# Recognition of the toxin CcdB by a designed minibinder

Target, the toxin CcdB: MARLDVYPMPGKRRAGYVVDVQAELLSKLATRMVVPLIPASDAPPPISELNPIIEIQDVPHVFLTQALASIPVSELRKPICSIDTHHDSITRALDVLFVGF

Starting binder, 94 residues: DKKLKKEYLKEILKLAKILLPSREFKRIYKFLKKNNFSAEELLVMLFFLETAFFVKENYGFDDSFKFNEQAILNFFKNVKKNPKYYIKYFKKLK

Predicted complex (target, then binder):
């Protein structure tokens, strides 16, 4: 369980994923902060740097920073992949949300 | 201009009421009443809410996937604090 690991949506939800955006220093908490990844065909239009486009298994998804959420650690079992290669764009999206610079 | 601001504010309050519990909605309402906003600032706020609303309606929020309710007011405060930054990014909608 590492930052920028990608998991299936919890429960019996529509197709999509969640991205773990919690800092590693906080890995012992009972919940993790996540951002949903929704297939671009189903998602609202992306807003520039707030909503980067990320391909998961060759399908474009929108990183919906506005829907930042928390998930119990028990729901985060086996990641399907890591998107650490998108570190810079994800960090910028979170900065737009939290810092504004 | 005045009509546009009124429309955006009305939609913001509608979506905020759907997305937030009563206590947090009251904080949003007070913040919006206390401050004066341009139509562009309100549009930025509305776009944020529309995306969160999309996820609520199509995916739902519950104890296993719990929306960060504080993010809305924090974002609104950031837009007011630095409007040129946010307006610039939201004008690049494609």
């Amino acid at each position: 369980m590492a930052r920028l690991d990608v998991y299936p949506m919890p429960g019996k939800r529509r197709a999509g994923y969640v991205v773990d955006v919690q800092a590693e220093l906080l890995s012992k908490l009972a919940t993790r902060m996540v951002v949903p990844l929704i297939p671009a065909s189903d998602a609202p239009p992306p807003i520039s740097e707030l909503n980067p486009i990320i391909e998961i298994q060759d399908v474009p998804h929108v990183f919906l920073t506005q829907a930042l959420a928390s998930i119990p650690v028990s729901e985060l079992r086996k990641p399907i992949c890591s998107i650490d290669t998108h570190h810079d764009s994800i960090t910028r999206a979170l900065d737009v949300l939290f810092v504004g610079f | 201009d005045k009509k546009l601001k009124k429309e955006y504010l009305k939609e913001i309050l509608k979506l905020a009421k759907i997305l937030l519990p009563s206590r947090e909605f009251k904080r949003i309402y007070k913040f919006l009443k206390k401050n004066n906003f341009s139509a562009e600032e309100l549009l930025v706020m509305l776009f944020f809410l529309e995306t969160a609303f999309f996820v609520k309606e199509n995916y739902g929020f519950d104890d296993s996937f719990k929306f960060n309710e504080q993010a809305i007011l924090n974002f609104f405060k950031n837009v007011k604090k630095n409007p040129k930054y946010y307006i610039k990014y939201f004008k690049k909608l494609k």

The binder's helix 3 lies across a largely nonpolar target patch that includes Ile38, Ala43, Pro44 and Leu64, bordered by Arg13 and Arg14. The binder loop that follows pairs, backbone to backbone, with target Leu68 and Ser70. Helices 4 and 5 meet the target's C-terminal stretch, Val96 to Phe101, and helix 5 also reaches target Ile47.

All structures and binding outcomes here are computed, and none has been measured. Each step mutates the parent, the best design so far, and is carried forward only if predicted to improve on it.

## Step 1: Thr51Val/Lys66His

In mutant Thr51Val/Lys66His, predicted target binding is roughly preserved, and the parent stays. Valine lacks threonine's hydroxyl and loses the hydrogen bond to target Gln66, but adds packing on target Pro44, perhaps in compensation. His66 keeps the bond to target Ser70, which runs through the backbone.

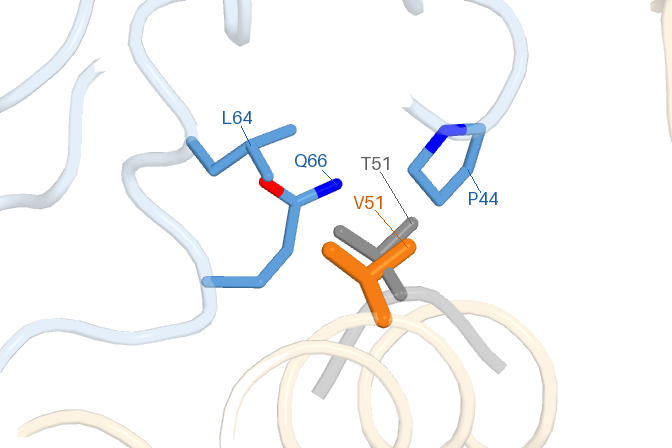
Thr51Val, with the old side chain gray, the new one orange, and target Pro44, Leu64 and Gln66 blue. Dashes in these pictures mark polar contacts in a single prediction; the text counts only contacts that most of the models share.

## Step 2: Phe65Arg/Tyr86Asn

With Phe65Arg/Tyr86Asn, the binder's modelled hold loosens sharply, and no reliable complex emerges. The parent's Phe65 sits among target Met9, Val34, Pro36 and Ile71, nonpolar surroundings that probably disfavor a charge. Asparagine may also be too short for Tyr86's bonds to the backbone of target Val96 and Gly100.

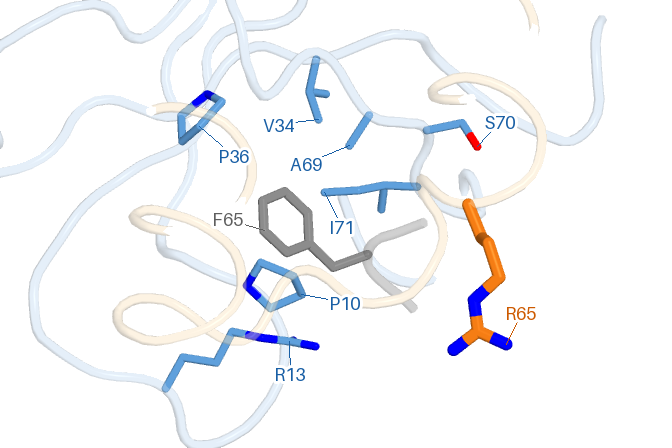
Phe65Arg laid onto the parent's pose, near target Val34, Pro36 and Ile71.

## Step 3: Phe54Tyr/Phe67Thr

Binding after Phe54Tyr/Phe67Thr is predicted to be greatly reduced. In the parent, Phe54 rests on target Ala43 and Pro44, and Phe67 on target Ala67. Both mutations bring hydroxyls to nonpolar contacts, a plausible cost, though the mutant's placement is uncertain.

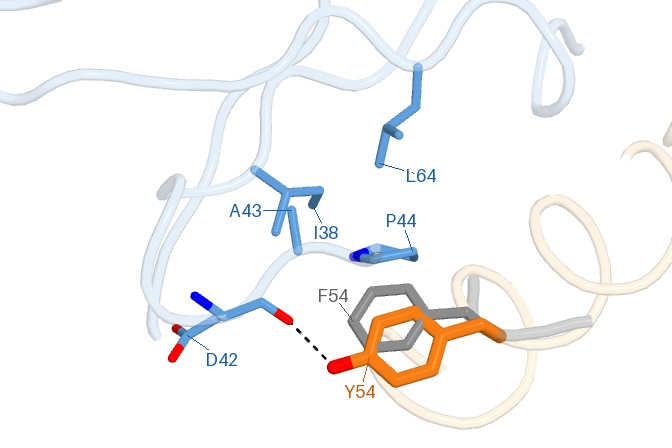
Phe54Tyr beside target Ile38, Ala43 and Pro44.

## Step 4: Phe54Trp/Ser64Gln

The binder with Phe54Trp/Ser64Gln is expected to bind less avidly than the parent. Trp54 keeps the old contacts and extends to target Ile38 and Asp42. However, Gln64 lacks serine's hydrogen bond to target Arg13, and binder Asn58 releases target Arg14. These polar losses may outweigh the broader packing.

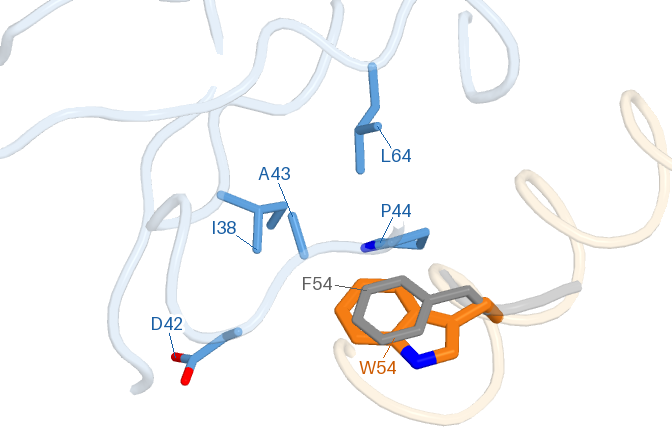
Phe54Trp with target Ile38, Asp42, Ala43 and Pro44.

## Step 5: Lys66Gly/Phe67Trp

Introducing Lys66Gly/Phe67Trp lowers predicted affinity severely, leaving the binding mode unresolved. Both positions lie in the loop that pairs with the target's backbone. Glycine may make that segment too flexible, and tryptophan may crowd target Ala67.

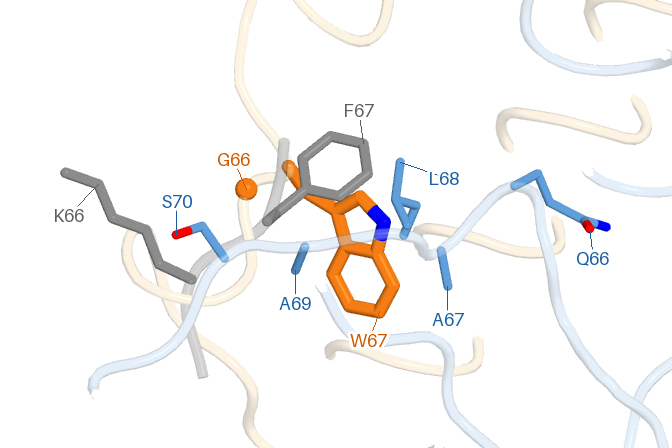
Lys66Gly/Phe67Trp alongside target Gln66 to Ser70.

## Step 6: Asn74Ser/Phe75Tyr

In mutant Asn74Ser/Phe75Tyr, predicted binding is enhanced, and this design becomes the parent. Both helix 4 positions were scarcely engaged; now Ser74 meets target Phe98, while Tyr75 and nearby Ala71 meet target Leu97. Closer seating of the helix may explain the gain, despite some lost loop contacts, but neither mutation can be credited alone.

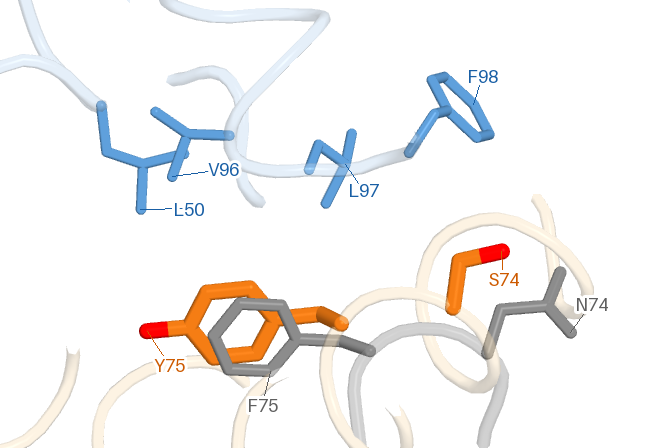
Asn74Ser/Phe75Tyr with target Leu50, Val96, Leu97 and Phe98.

## Step 7: Phe67Asn/Tyr86Trp

With Phe67Asn/Tyr86Trp, the computed hold loosens greatly, and the binder has no dependable placement. Asparagine removes the ring that covered target Ala67. Tryptophan remains aromatic but may be unable to reproduce Tyr86's hydrogen bond to the backbone of target Val96.

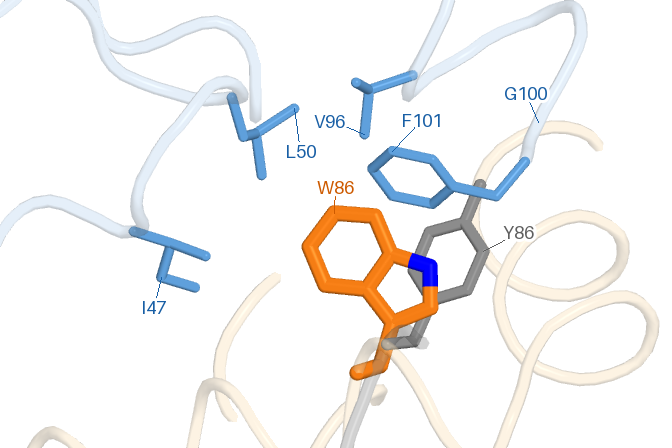
Tyr86Trp laid onto the parent's pose, near target Val96, Gly100 and Phe101.

## Step 8: Phe67Asn/Asn78Pro

Predicted binding after Phe67Asn/Asn78Pro is much reduced, with no trustworthy structure. The Phe67 ring is again missing. Proline cannot donate Asn78's hydrogen bond to the backbone of target Leu97, and it probably distorts helix 4.

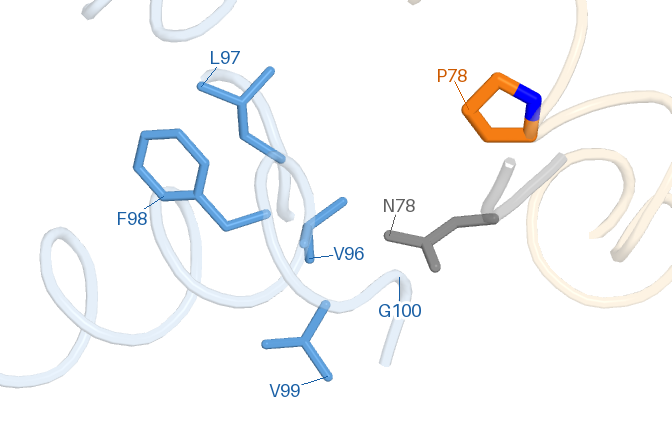
Asn78Pro beside target Val96 to Gly100.

## Step 9: Glu57Met/Tyr75Trp

The binder with Glu57Met/Tyr75Trp is predicted to bind less avidly than the parent. Position 57 makes no lasting contact in either form. Trp75 keeps target Leu97 and adds target Leu50, while binder Tyr86 stops packing against target Val96. The larger ring may displace its neighbor.

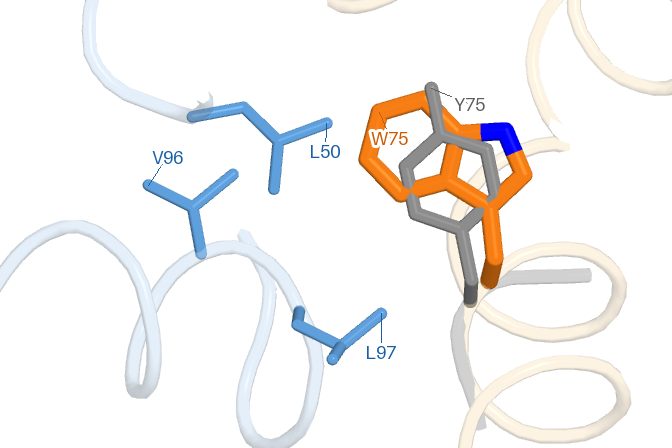
Tyr75Trp with target Leu50, Val96 and Leu97.

## Step 10: Tyr59Phe/Asn68Ala

Introducing Tyr59Phe/Asn68Ala lowers computed affinity steeply. Phe59 retains target Ile38 but loses tyrosine's hydrogen bond to target Asp42 and its packing on target Met9 and Ala15. Ala68 keeps the backbone bond to target Leu68 but leaves target Met33. Either mutation could be responsible.

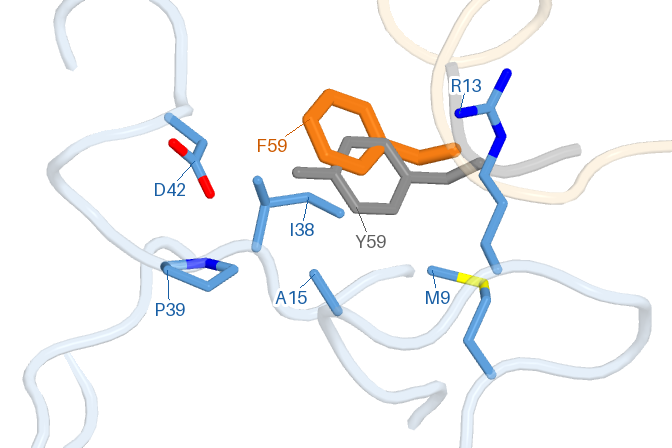
Tyr59Phe among target Met9, Ala15, Ile38 and Asp42.

## Step 11: Tyr59Gly/Phe90Tyr

In mutant Tyr59Gly/Phe90Tyr, predicted binding is diminished. Glycine gives up nearly all of Tyr59's contacts, and position 90 loses a glancing touch on target Ile47. The decline is milder than in step 10, suggesting that the missing hydroxyl alone does not explain that result.

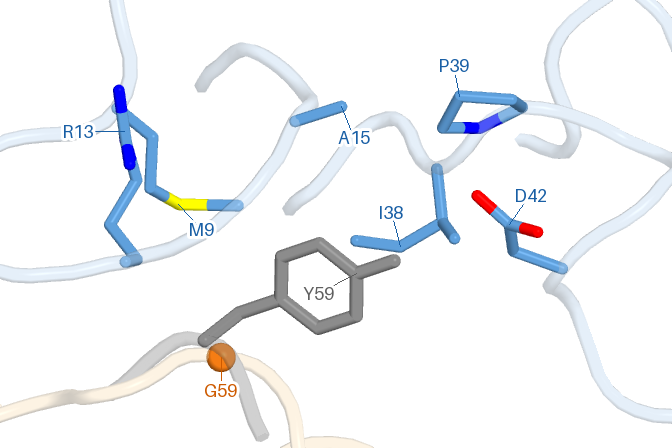
Tyr59Gly among target Met9, Arg13, Ile38 and Asp42.

## Step 12: Phe48Ile/Leu93Lys

With Phe48Ile/Leu93Lys, the predicted hold loosens markedly. Binder Ile48 still meets target Gln66 but no longer reaches target Leu97. Leu93 covered target Pro46, Ile47 and Ser48, whereas charged lysine only grazes the proline. Lost hydrophobic burial is the likely cost, despite new hydrogen bonds elsewhere.

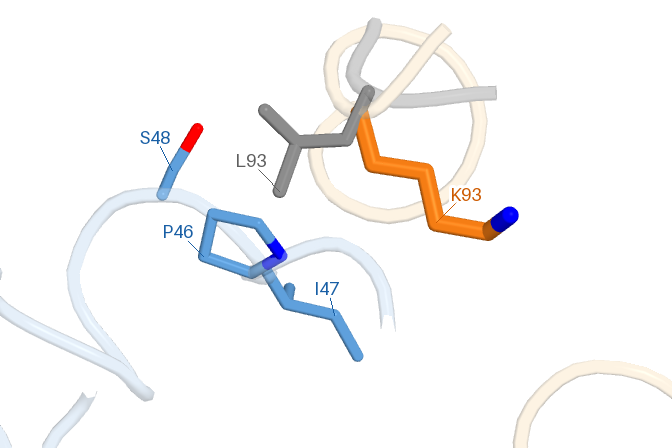
Leu93Lys beside target Pro46, Ile47 and Ser48.

## Step 13: Gly60Ala/Tyr85Arg

Binding after Gly60Ala/Tyr85Arg is predicted to improve, making this the new parent. Ala60 gains a backbone hydrogen bond to target Arg13, and neighboring Phe61 meets target Glu75. Arg85 packs against target Phe101, as tyrosine did. Alanine may steady the loop and arginine may suit the target's terminal carboxylate, but their contributions cannot be separated.

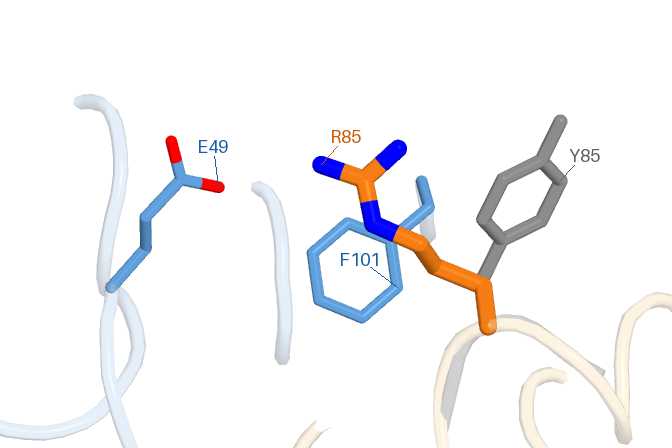
Tyr85Arg with target Glu49 and Phe101.

## Step 14: Lys56Asp/Ala60Trp

The binder with Lys56Asp/Ala60Trp is expected to bind far less avidly than the parent, and its pose is uncertain. Lys56 only brushed target Arg13, but aspartate is a poor helix former. Tryptophan may be too bulky where Ala60's backbone approaches that arginine.

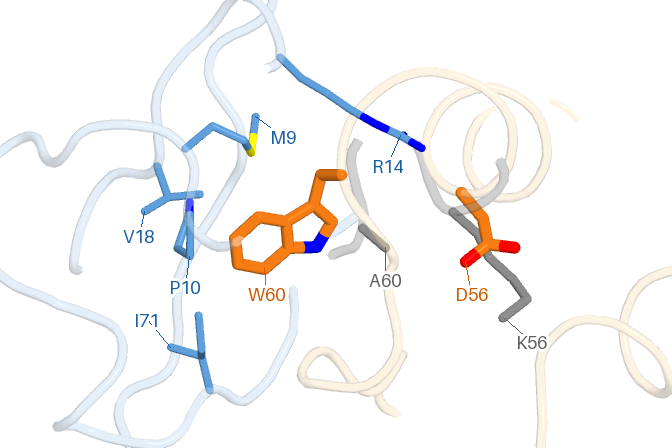
Lys56Asp/Ala60Trp near target Met9, Pro10, Arg14 and Ile71.

## Step 15: Phe47Met/Phe54Leu

Introducing Phe47Met/Phe54Leu greatly lowers predicted affinity. Met47 loses phenylalanine's contact with target Ile47, and Leu54 keeps target Pro44 but not Ala43. Binder Asn58 also gives up its packing on target Arg14. Broad, flat rings may seat helix 3 better than aliphatic chains.

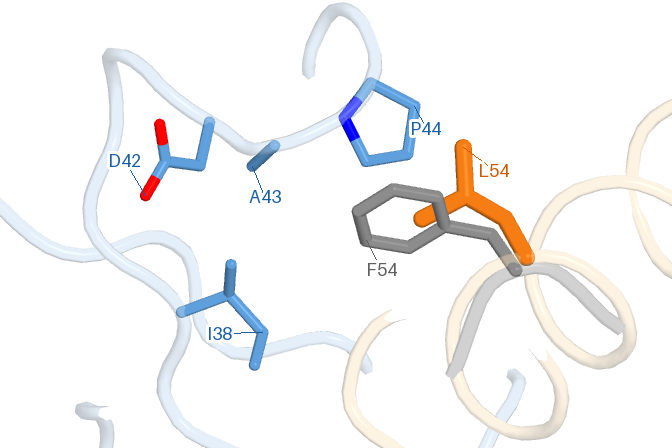
Phe54Leu beside target Ile38, Ala43 and Pro44.

## Step 16: Glu57Tyr/Arg85Lys

In mutant Glu57Tyr/Arg85Lys, computed binding is sharply diminished. Lys85 preserves the charge and the contact with target Phe101. Tyr57 loses the backbone bond that Glu57 makes to target Arg13 in this parent, and binder Asn58 and Tyr59 leave target Arg14, which may point to a disturbed end of helix 3.

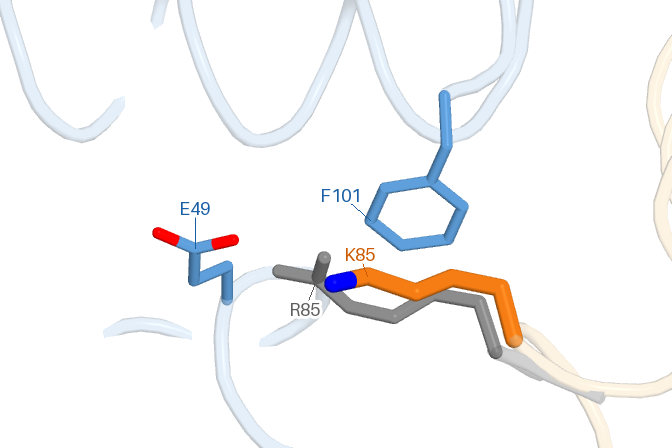
Arg85Lys with target Glu49 and Phe101.

## Step 17: Phe48His/Asn58Gln

With Phe48His/Asn58Gln, the modelled hold becomes far looser. The smaller, more polar His48 abandons target Gln66 and Leu97. Gln58 loses asparagine's hydrogen bond to target Arg14, perhaps because the extra methylene misplaces the amide.

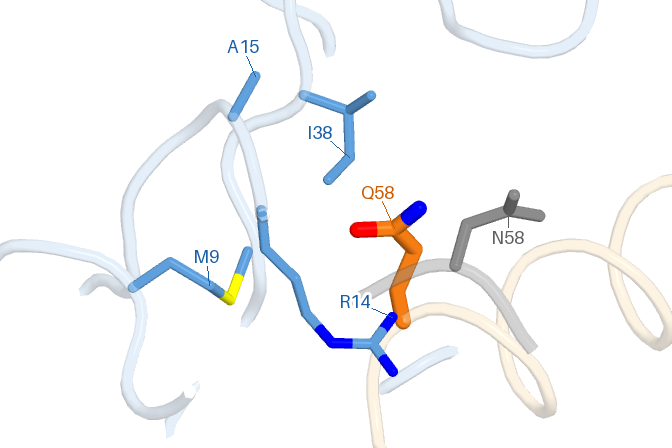
Asn58Gln near target Met9, Arg14, Ala15 and Ile38.

## Step 18: Phe54Gly/Tyr59Arg

Predicted binding after Phe54Gly/Tyr59Arg is drastically reduced, without a convincing complex. Glycine removes the ring covering target Ala43 and Pro44. Arginine puts a positive charge where Tyr59 lay against target Met9, Arg14 and Ile38, probably inviting repulsion.

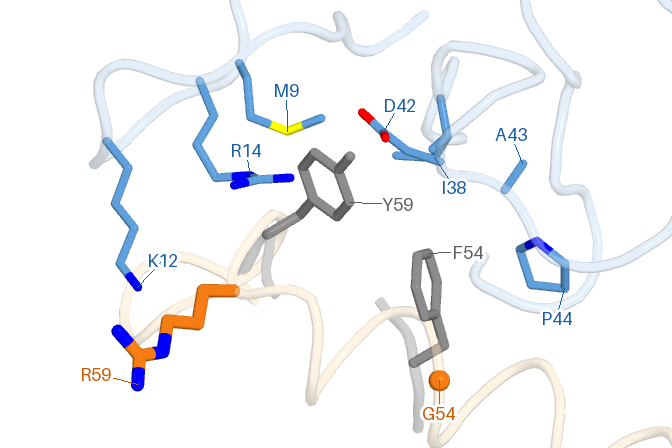
Phe54Gly/Tyr59Arg with target Met9, Arg14, Ile38, Ala43 and Pro44.

## What CcdB asks of a binder

The best design comes from step 13, carries Gly60Ala/Asn74Ser/Phe75Tyr/Tyr85Arg, and is predicted to bind far better than the start, with a confidently modelled interface.

Its sequence: DKKLKKEYLKEILKLAKILLPSREFKRIYKFLKKNNFSAEELLVMLFFLETAFFVKENYAFDDSFKFNEQAILSYFKNVKKNPKRYIKYFKKLK

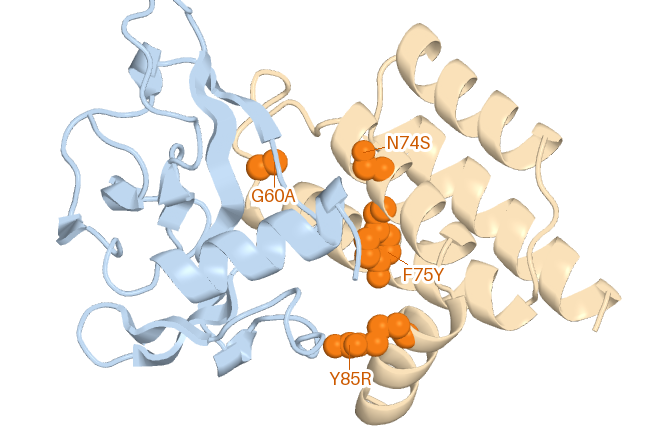
The whole complex, with the target pale blue, the binder pale orange, and side chains that differ from the start as orange spheres.

Because every mutation comes paired with another, preferences at single positions are inferences. On helix 3, the predictions favor phenylalanine at 47, 48 and 54, against target Ile47, Leu97 and Pro44 respectively. They also favor the short amide of Asn58 at target Arg14, and Tyr59 against target Met9 and Ile38.

In the binder's loop they favor a small alanine at 60, phenylalanine at 65 and 67, and intact backbone pairing with target Leu68 and Ser70. Facing the target's C-terminal stretch, they favor small Ser74 with aromatic Tyr75, long Arg85, and the hydrogen bond donors Asn78 and Tyr86. Nonpolar Leu93 covers target Pro46 and Ile47.

The predictions disfavor charged or polar replacements at the hydrophobic contacts, proline in helix 4, and glycine in place of contacting residues. Bulk alone appears not to help: every variant that introduces tryptophan is predicted to bind less well, even where the ring touches more of the target.